# Nanobody mutations against a Sinorhizobium DUF1476 protein

The target is a DUF1476 domain-containing protein from Sinorhizobium.

Target sequence: MELTEREKALEERYILDFERSLRVRERRDSLFAGWAARALDRADATAYADEIADAGRAEAGDDDVLRKVLRDFESAGIPATREQLQEKMRALLFVAAEQLDAESTEARR

Starting nanobody, numbered sequentially along the chain: QVKLQQSGGGLVQPGGSLRLSCAASESIASIDTAGWYRQAPGNQRELVATITFAGKTNYADSVKGRFTISRDNAKNTVYLQMNNLEPGDTAVYYCNLRDRFTEDLILDYWGQGTQVTVSS

This is the structural model for those sequences.
């Protein structure tokens, strides 16, 4: 393989890894929205997931999602801390990655 | 909110096996903890096993090595495989899903209970 062919392969791998990371984060935010909607007792869980997705598309992404949920919990009288919400978001990232991997394996079989 | 339907109990001889199932009405992928508890007559409800949404398990000393908790997110179901059953395992078994939002806001969802009887 020529050096140019190797460079193209590495670039393609980087792009695929980046695209996967975006899908994993989107899935994490959807799971997080479901979790938060239950705490807020929202009958409109789909609408709340859309609100979270909108916050996640902002420039500060994860931080905007975190701030939104913290404000919503405070408005609902739920005394959550930023650290508790960050810990939950971090943990859900692994769940999201596992779900996406399982979906890819299921599609091949 | 979340509804739980249990199945799989019954009468079994000492040394036997049973598998308990707990089907949830909603996705369980983001529920903080799933667990099994049991209550024998005249006793307090006690923890048997837990599994976190990340898959980490914990067991009561009395069942360690004999019981296995698992979950299947695609089927929204939590399982308890019980092997080498003893008369002391006789109880009503309850599945639980727990959301921990804060130290002061913990929501528990309970199944209806399943009788397990270990007798000669």
């Amino acid at each position: 393989m020529e050096l140019t062919e190797r460079e193209k392969a590495l670039e393609e791998r980087y792009i695929l890894d980046f695209e996967r990371s975006l899908r994993v984060r989107e899935r994490r935010d959807s799971l997080f929205a479901g979790w938060a909607a239950r705490a807020l007792d929202r009958a409109d869980a789909t609408a709340y997931a859309d609100e979270i997705a909108d916050a996640g598309r902002a420039e500060a992404g994860d931080d905007d999602v975190l701030r939104k949920v913290l404000r919503d919990f405070e408005s609902a009288g739920i005394p959550a801390t930023r650290e508790q919400l960050q810990e939950k978001m971090r943990a859900l990232l692994f769940v999201a990655a596992e779900q996406l991997d399982a979906e890819s394996t299921e599609a091949r079989r | 909110q979340v509804k739980l339907q249990q199945s799989g109990g019954g009468l079994v001889q000492p040394g036997g096996s049973l598998r308990l199932s707990c089907a949830a009405s909603e996705s369980i992928a983001s529920i903080d903890t799933a667990g099994w508890y049991r209550q024998a007559p005249g006793n307090q409800r006690e923890l048997v096993a837990t599994i976190t949404f990340a898959g980490k398990t914990n067991y009561a000393d009395s069942v360690k090595g004999r019981f296995t908790i698992s979950r299947d997110n695609a089927k929204n179901t939590v399982y308890l495989q019980m092997n080498n059953l003893e008369p002391g395992d006789t109880a009503v078994y309850y599945c639980n899903l727990r959301d921990r939002f804060t130290e002061d806001l913990i929501l528990d969802y309970w199944g209806q209970g399943t009788q397990v009887t270990v007798s000669s």

All structures, and all verdicts on whether a mutation strengthens, weakens or maintains binding, come from computation rather than measurement.

## 1. Ser30→Asp

Ser30 in the binder's CDR1 becomes aspartate. The starting design, which serves as the reference, cannot be placed reliably on the target, so its contacts are unknown. The predicted effect is negative. The variant cannot be placed either, leaving no structural explanation.

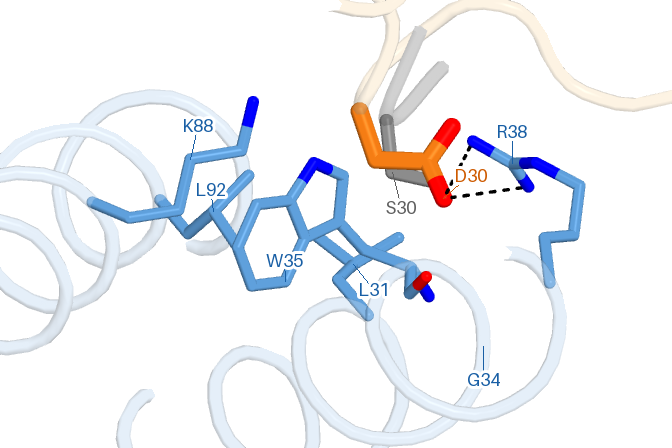
Ser30→Asp, with the old side chain gray, the new one orange, and target residues including Trp35, Arg38 and Lys88 blue. Dashes in these pictures mark polar contacts in a single prediction; the discussion ignores those that don't recur across predictions.

## 2. Ala29→Tyr

Tyrosine replaces CDR1 Ala29, whose contacts are likewise unknown. This is predicted to impair binding. No dependable binding mode emerges to show why.

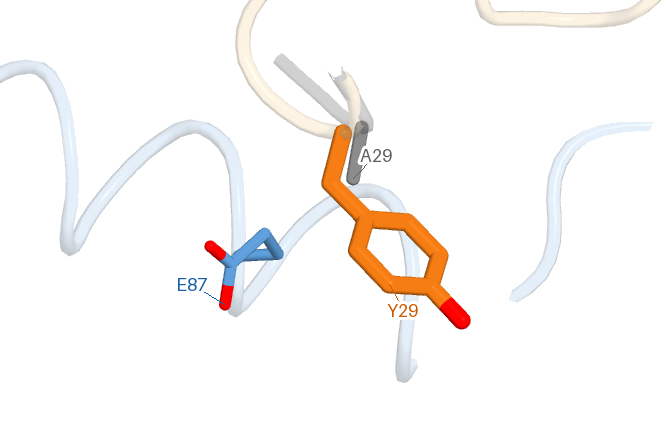
Ala29→Tyr with target Glu87, the old binder superimposed on the new pose.

## 3. Phe53→Ile, Asp99→Glu, Leu105→Trp

CDR2 Phe53 becomes isoleucine, while in CDR3 Asp99 lengthens to glutamate and Leu105 grows to tryptophan. None of the old residues has known contacts. The combination is predicted to improve binding and becomes the reference.

The nanobody now has a credible position. Its Ile53 rests against target Ala91 and Val95, Glu99 forms a salt bridge with target Arg38, and Trp105 lies on target Ala39 and Ile78. Nonpolar side chains plausibly suit these two hydrophobic patches, and the longer acid may reach the arginine more easily, but no single mutation can be credited.

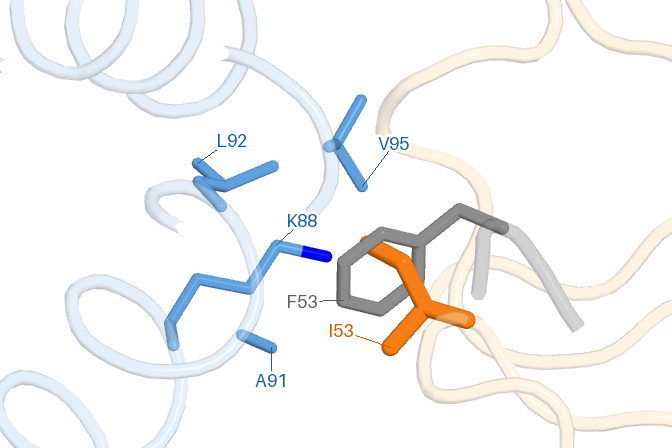
Phe53→Ile with target Lys88, Ala91, Leu92 and Val95.

## 4. Phe101→Leu

Leucine replaces CDR3 Phe101, which sits against target Trp35, Arg38 and Ala39. The predicted effect is strongly negative, and the binding mode becomes uncertain. Leucine is also hydrophobic, so the trouble may lie in its branched shape.

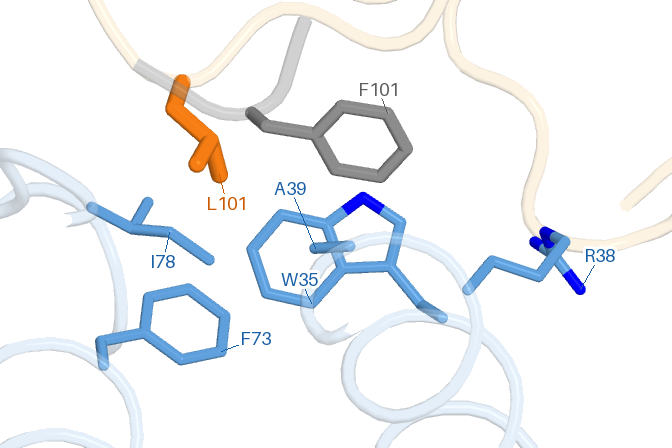
Phe101→Leu with target Trp35, Arg38, Ala39, Phe73 and Ile78.

## 5. Ser30→Asp

Aspartate is tried again at binder position 30. In the current reference, the serine hydrogen-bonds to target Arg38 and, through a backbone bond, to target Lys88. The mutation is predicted to impair binding, and no new contacts can be trusted. Despite the positive charges nearby, a carboxylate may fit less well than a small hydroxyl.

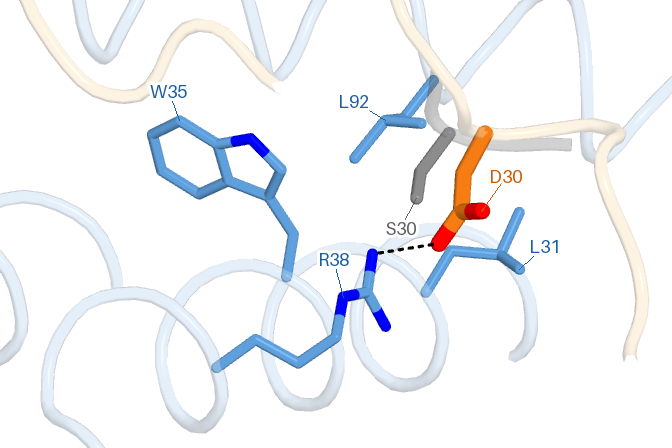
Ser30→Asp with target Leu31, Trp35, Arg38 and Leu92.

## 6. Asp32→Trp, Glu99→Gln, Phe101→Trp

Binder Asp32 (CDR1) and Glu99, which form salt bridges with target Lys88 and Arg38 respectively, become tryptophan and glutamine. Binder Phe101, beside target Trp35, also becomes tryptophan. Predicted binding falls sharply, with no reliable placement. Losing both charge pairs is a likely cause, although the added bulk could contribute.

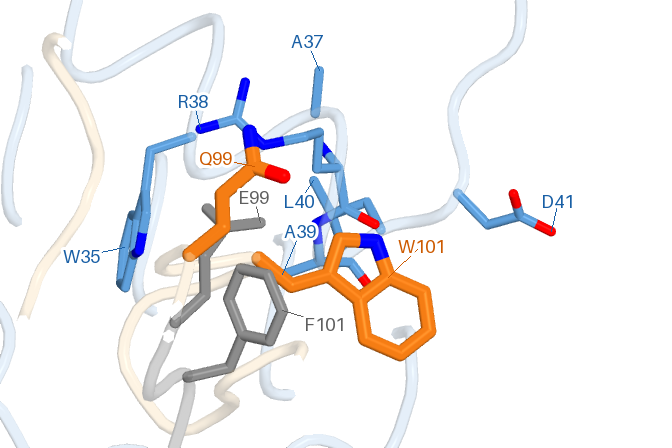
Phe101→Trp and Glu99→Gln overlaid on the reference pose, near target Trp35, Arg38 and Ala39.

## 7. Asp32→Tyr, Glu99→Val, Glu103→Gln

The same two bridging acids become tyrosine and valine, and CDR3 Glu103, which grazes target Gln84, becomes glutamine. The predicted effect is negative and large. The complex is too uncertain to read, but removing three negative charges probably makes the binder a poorer match for target Arg38 and Lys88.

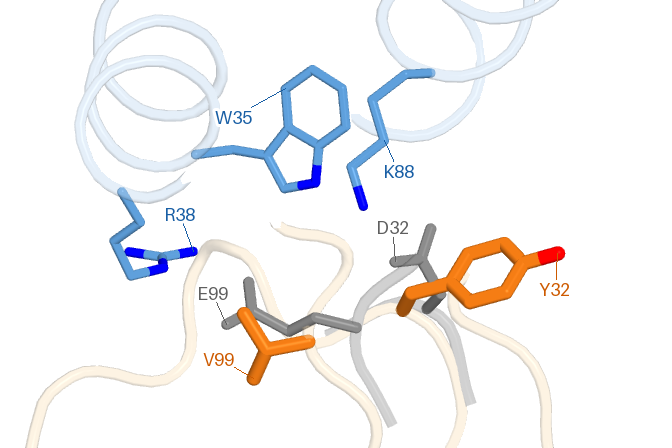
Asp32→Tyr and Glu99→Val overlaid on the reference pose, with target Trp35, Arg38 and Lys88.

## 8. Phe101→Ala

Binder Phe101 is cut back to alanine, removing the ring that meets target Trp35, Arg38 and Ala39. Predicted binding is essentially unchanged, and the reference keeps phenylalanine.

Alanine retains only the contact with target Trp35. The ring therefore seems dispensable, which suggests that leucine in design 4 suffers from an awkward fit more than from lost aromatic contact.

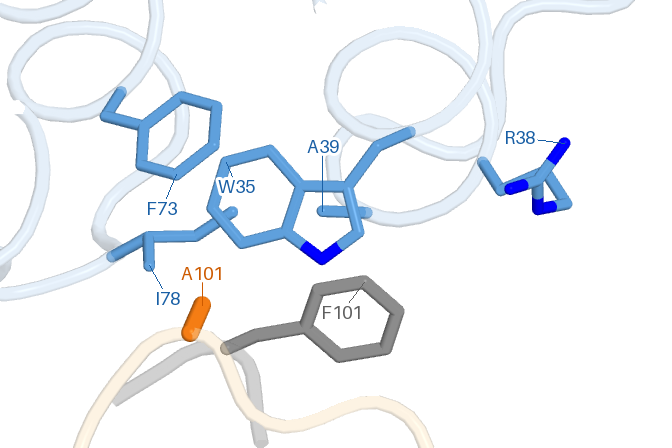
Phe101→Ala with target Trp35, Arg38, Ala39, Phe73 and Ile78.

## 9. Ala29→Tyr, Ile53→Phe, Glu103→Asp

Binder Ala29, in light contact with target Leu31, Leu92, Val95 and Gln99, becomes tyrosine. Binder Ile53, on target Ala91 and Val95, reverts to phenylalanine, and binder Glu103, near target Gln84, shortens to aspartate. Together they are predicted to impair binding severely, and the placement is no longer clear. Two rings may crowd the helix around target Val95, though the mutations' effects cannot be separated.

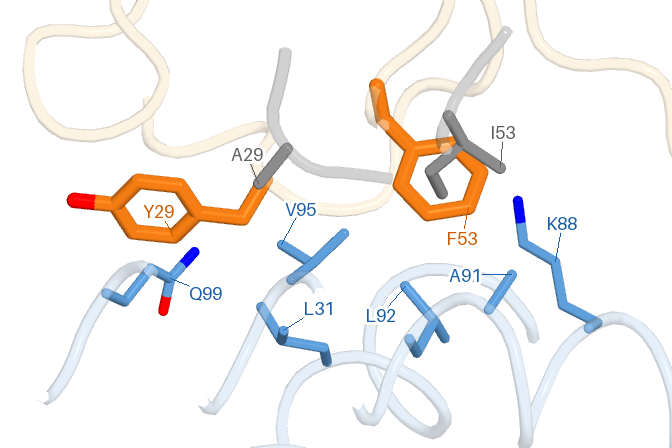
Ile53→Phe and Ala29→Tyr with target residues including Leu31, Ala91, Leu92 and Val95.

## 10. Phe101→Gln

Glutamine takes the place of binder Phe101 against target Trp35, Arg38 and Ala39. The predicted effect is strongly negative, with no trustworthy contacts. Since alanine is tolerated, the cost may come from putting a polar amide on a largely nonpolar surface.

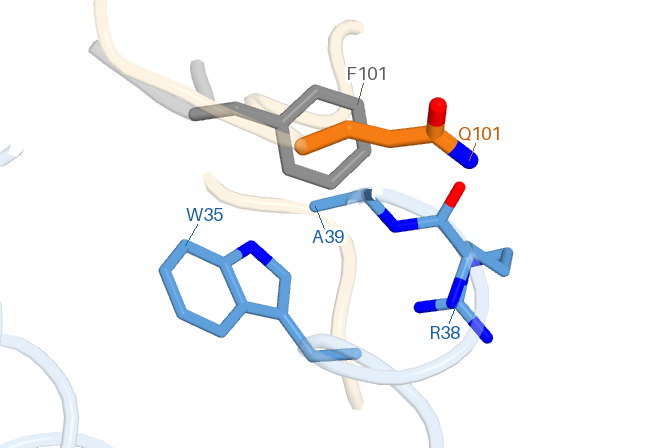
Phe101→Gln overlaid on the reference pose, with target Trp35, Arg38 and Ala39.

## 11. Ala29→Lys

Binder Ala29, which brushes target Leu31, Leu92, Val95 and Gln99, becomes lysine. Modelled binding drops steeply and the arrangement becomes unreliable. A long, charged side chain probably fits poorly among these mostly hydrophobic neighbours. A preference for small size would also agree with the tyrosine designs.

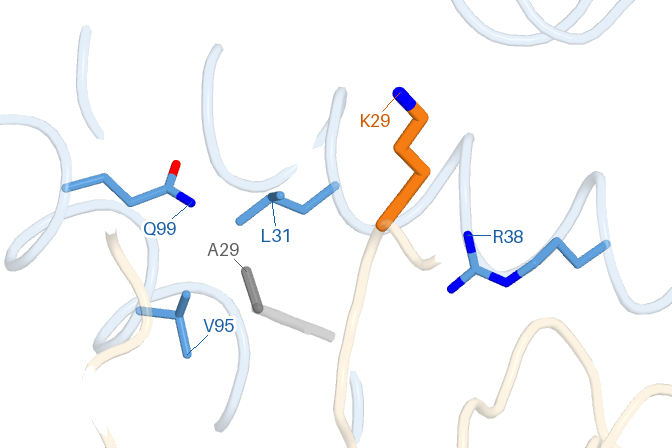
Ala29→Lys overlaid on the reference pose, with target Leu31, Arg38, Val95 and Gln99.

## 12. Thr102→Tyr

CDR3 Thr102, which lies against Pro79 and Ala80 in a target loop, becomes tyrosine. This is predicted to impair binding. The new contacts are uncertain, but there may be too little room for a ring so close to the loop.

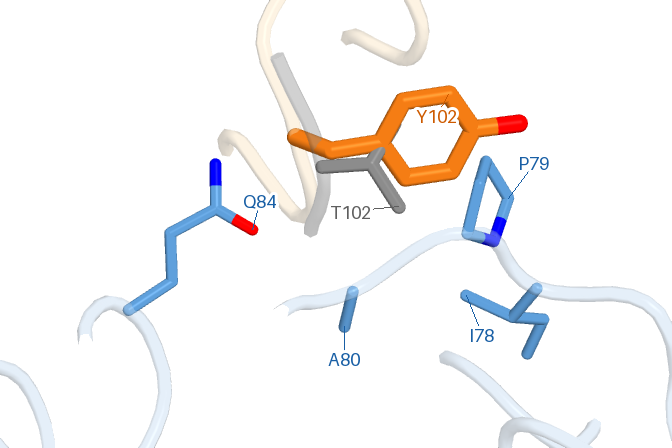
Thr102→Tyr with target Ile78, Pro79, Ala80 and Gln84.

## 13. Asp32→Ser

Serine replaces binder Asp32, the salt-bridge partner of target Lys88. The predicted effect is negative, and no convincing placement remains. With only this residue changed, the result suggests that the charge pair matters and a neutral hydroxyl cannot stand in for it.

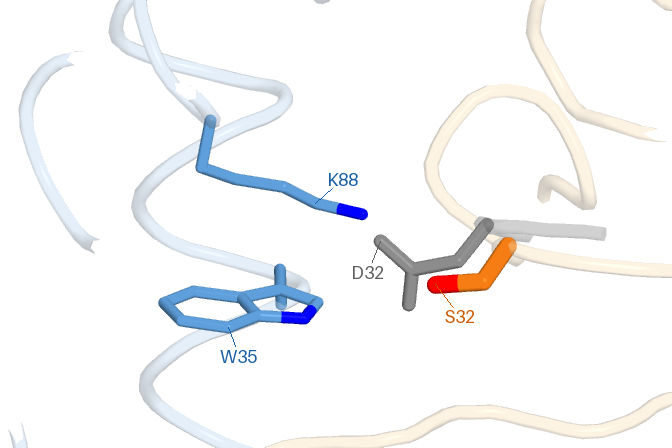
Asp32→Ser with target Trp35 and Lys88.

## 14. Asp32→Lys, Glu99→Arg, Phe101→Tyr

The binder acids paired with target Lys88 and Arg38 become lysine and arginine, while binder Phe101, on target Trp35, gains a hydroxyl. The design is predicted to impair binding greatly. Its geometry is unresolved, but two attractions probably turn into repulsions. The tyrosine's share is unknown.

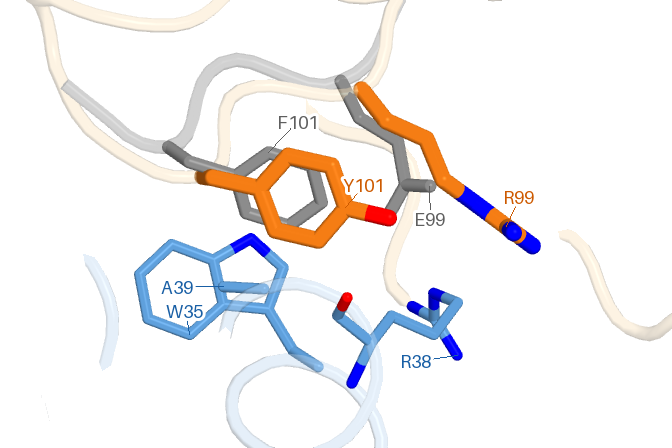
Phe101→Tyr and Glu99→Arg overlaid on the reference pose, with target Trp35, Arg38 and Ala39.

## 15. Arg100→Ile

CDR3 Arg100, in marginal contact with target Trp35, becomes isoleucine. The predicted effect is positive, and this design becomes the reference.

Isoleucine also only skims target Trp35, and binder Trp105 loses its contact with target Ala39, so the contacts do not explain the gain. Removing a positive charge may help at a site containing target Arg38 and Lys88.

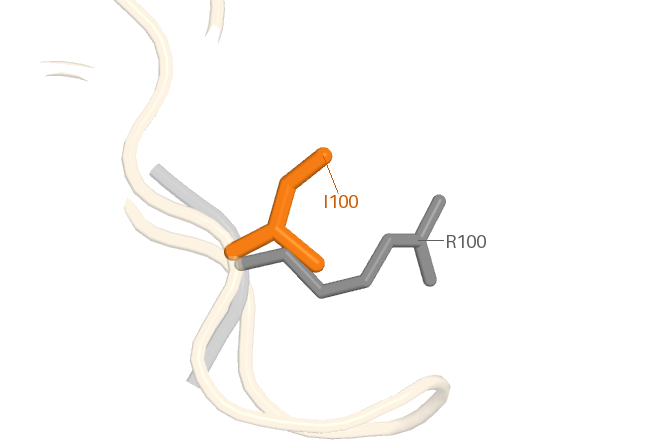
Arg100→Ile, with no target residue near enough to be drawn.

## 16. Ala29→Ser, Glu99→Asp, Thr102→Asp

Binder Ala29, near target Leu31 and Val95, becomes serine. Aspartate replaces both binder Glu99, which lies along and pairs with target Arg38, and binder Thr102, on target Pro79 and Ala80. Predicted binding is much weaker, with no secure placement. The shorter acid may reach the arginine poorly, or the added polarity may be unwelcome at two mostly nonpolar sites.

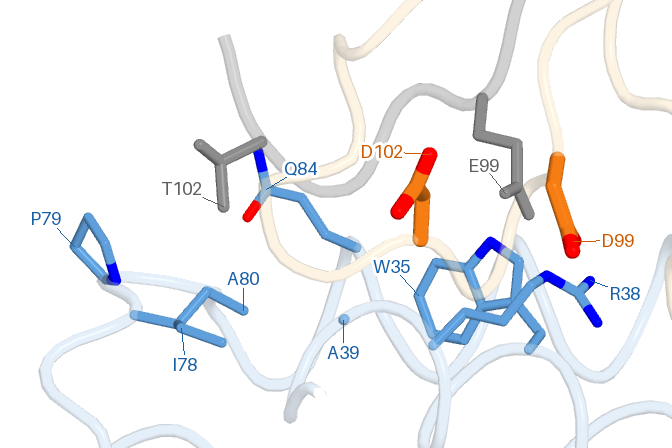
Thr102→Asp and Glu99→Asp overlaid on the reference pose, near target Arg38, Pro79 and Ala80.

## 17. Ile53→Asp, Glu103→Asp, Tyr109→Phe

Binder Ile53, resting on target Val95, becomes aspartate. CDR3 Glu103 and Tyr109, which just reach target Gln84 and Arg38 respectively, become aspartate and phenylalanine. The predicted effect is strongly negative, leaving the binding mode in doubt. A charge against hydrophobic target Val95 is a plausible cause, but it is not tested alone.

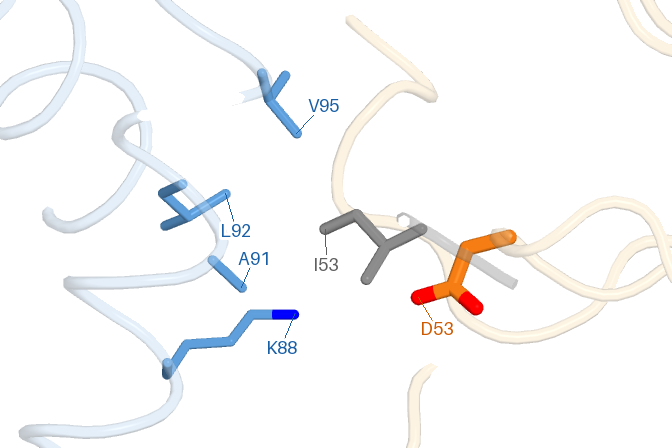
Ile53→Asp with target Lys88, Ala91, Leu92 and Val95.

## 18. Thr102→Ala

Alanine replaces binder Thr102 against target Pro79 and Ala80. This is predicted to improve binding greatly, and the mutation is kept.

Alanine holds both contacts, and binder Trp105 gains one with target Gly77. A small nonpolar residue may let CDR3 settle closer to the target loop, consistent with the poorer designs carrying tyrosine or aspartate here.

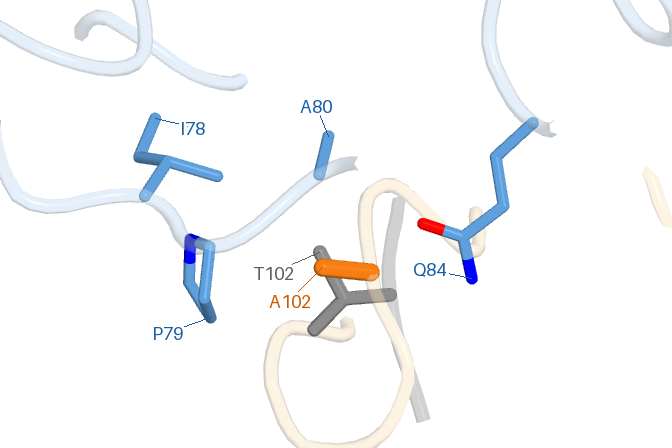
Thr102→Ala with target Ile78, Pro79, Ala80 and Gln84.

## The resulting nanobody

Design 18 is the best overall, carrying Phe53→Ile, Asp99→Glu, Arg100→Ile, Thr102→Ala and Leu105→Trp. Its predicted binding is far better than that of the start, and its interface is modelled with confidence.

Final sequence: QVKLQQSGGGLVQPGGSLRLSCAASESIASIDTAGWYRQAPGNQRELVATITIAGKTNYADSVKGRFTISRDNAKNTVYLQMNNLEPGDTAVYYCNLREIFAEDWILDYWGQGTQVTVSS

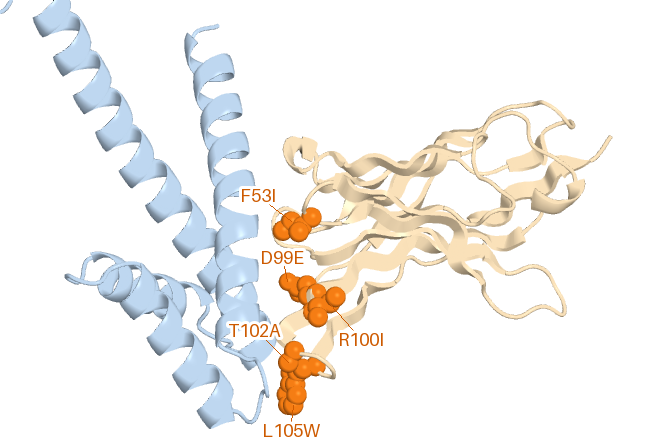
The final complex, with the target pale blue, the binder pale orange and the side chains that differ from the start as orange spheres.

## What this target wants from a binder

The predictions favor acids facing two basic target residues: binder Asp32 for target Lys88, and binder Glu99 for target Arg38. The binder's small, neutral Ser30 hydrogen-bonds to both basic residues and rests on target Trp35.

Around these, they favor nonpolar packing. Binder Ile53 covers target Ala91 and Val95, binder Ala102 fits against target Pro79 and Ala80, and binder Trp105 lies along target Gly77 to Pro79. Binder Phe101 meets target Trp35, Ala39 and Phe73, although alanine does about as well where tested. Isoleucine is preferred to arginine at binder position 100, despite little contact.

On the binder, the predictions argue against removing or reversing the bridging charges, and against large residues at 29 or 102, aspartate at 30, and leucine or glutamine at 101. Aspartate or phenylalanine at 53 also looks unfavorable, though that evidence comes only from combined mutations.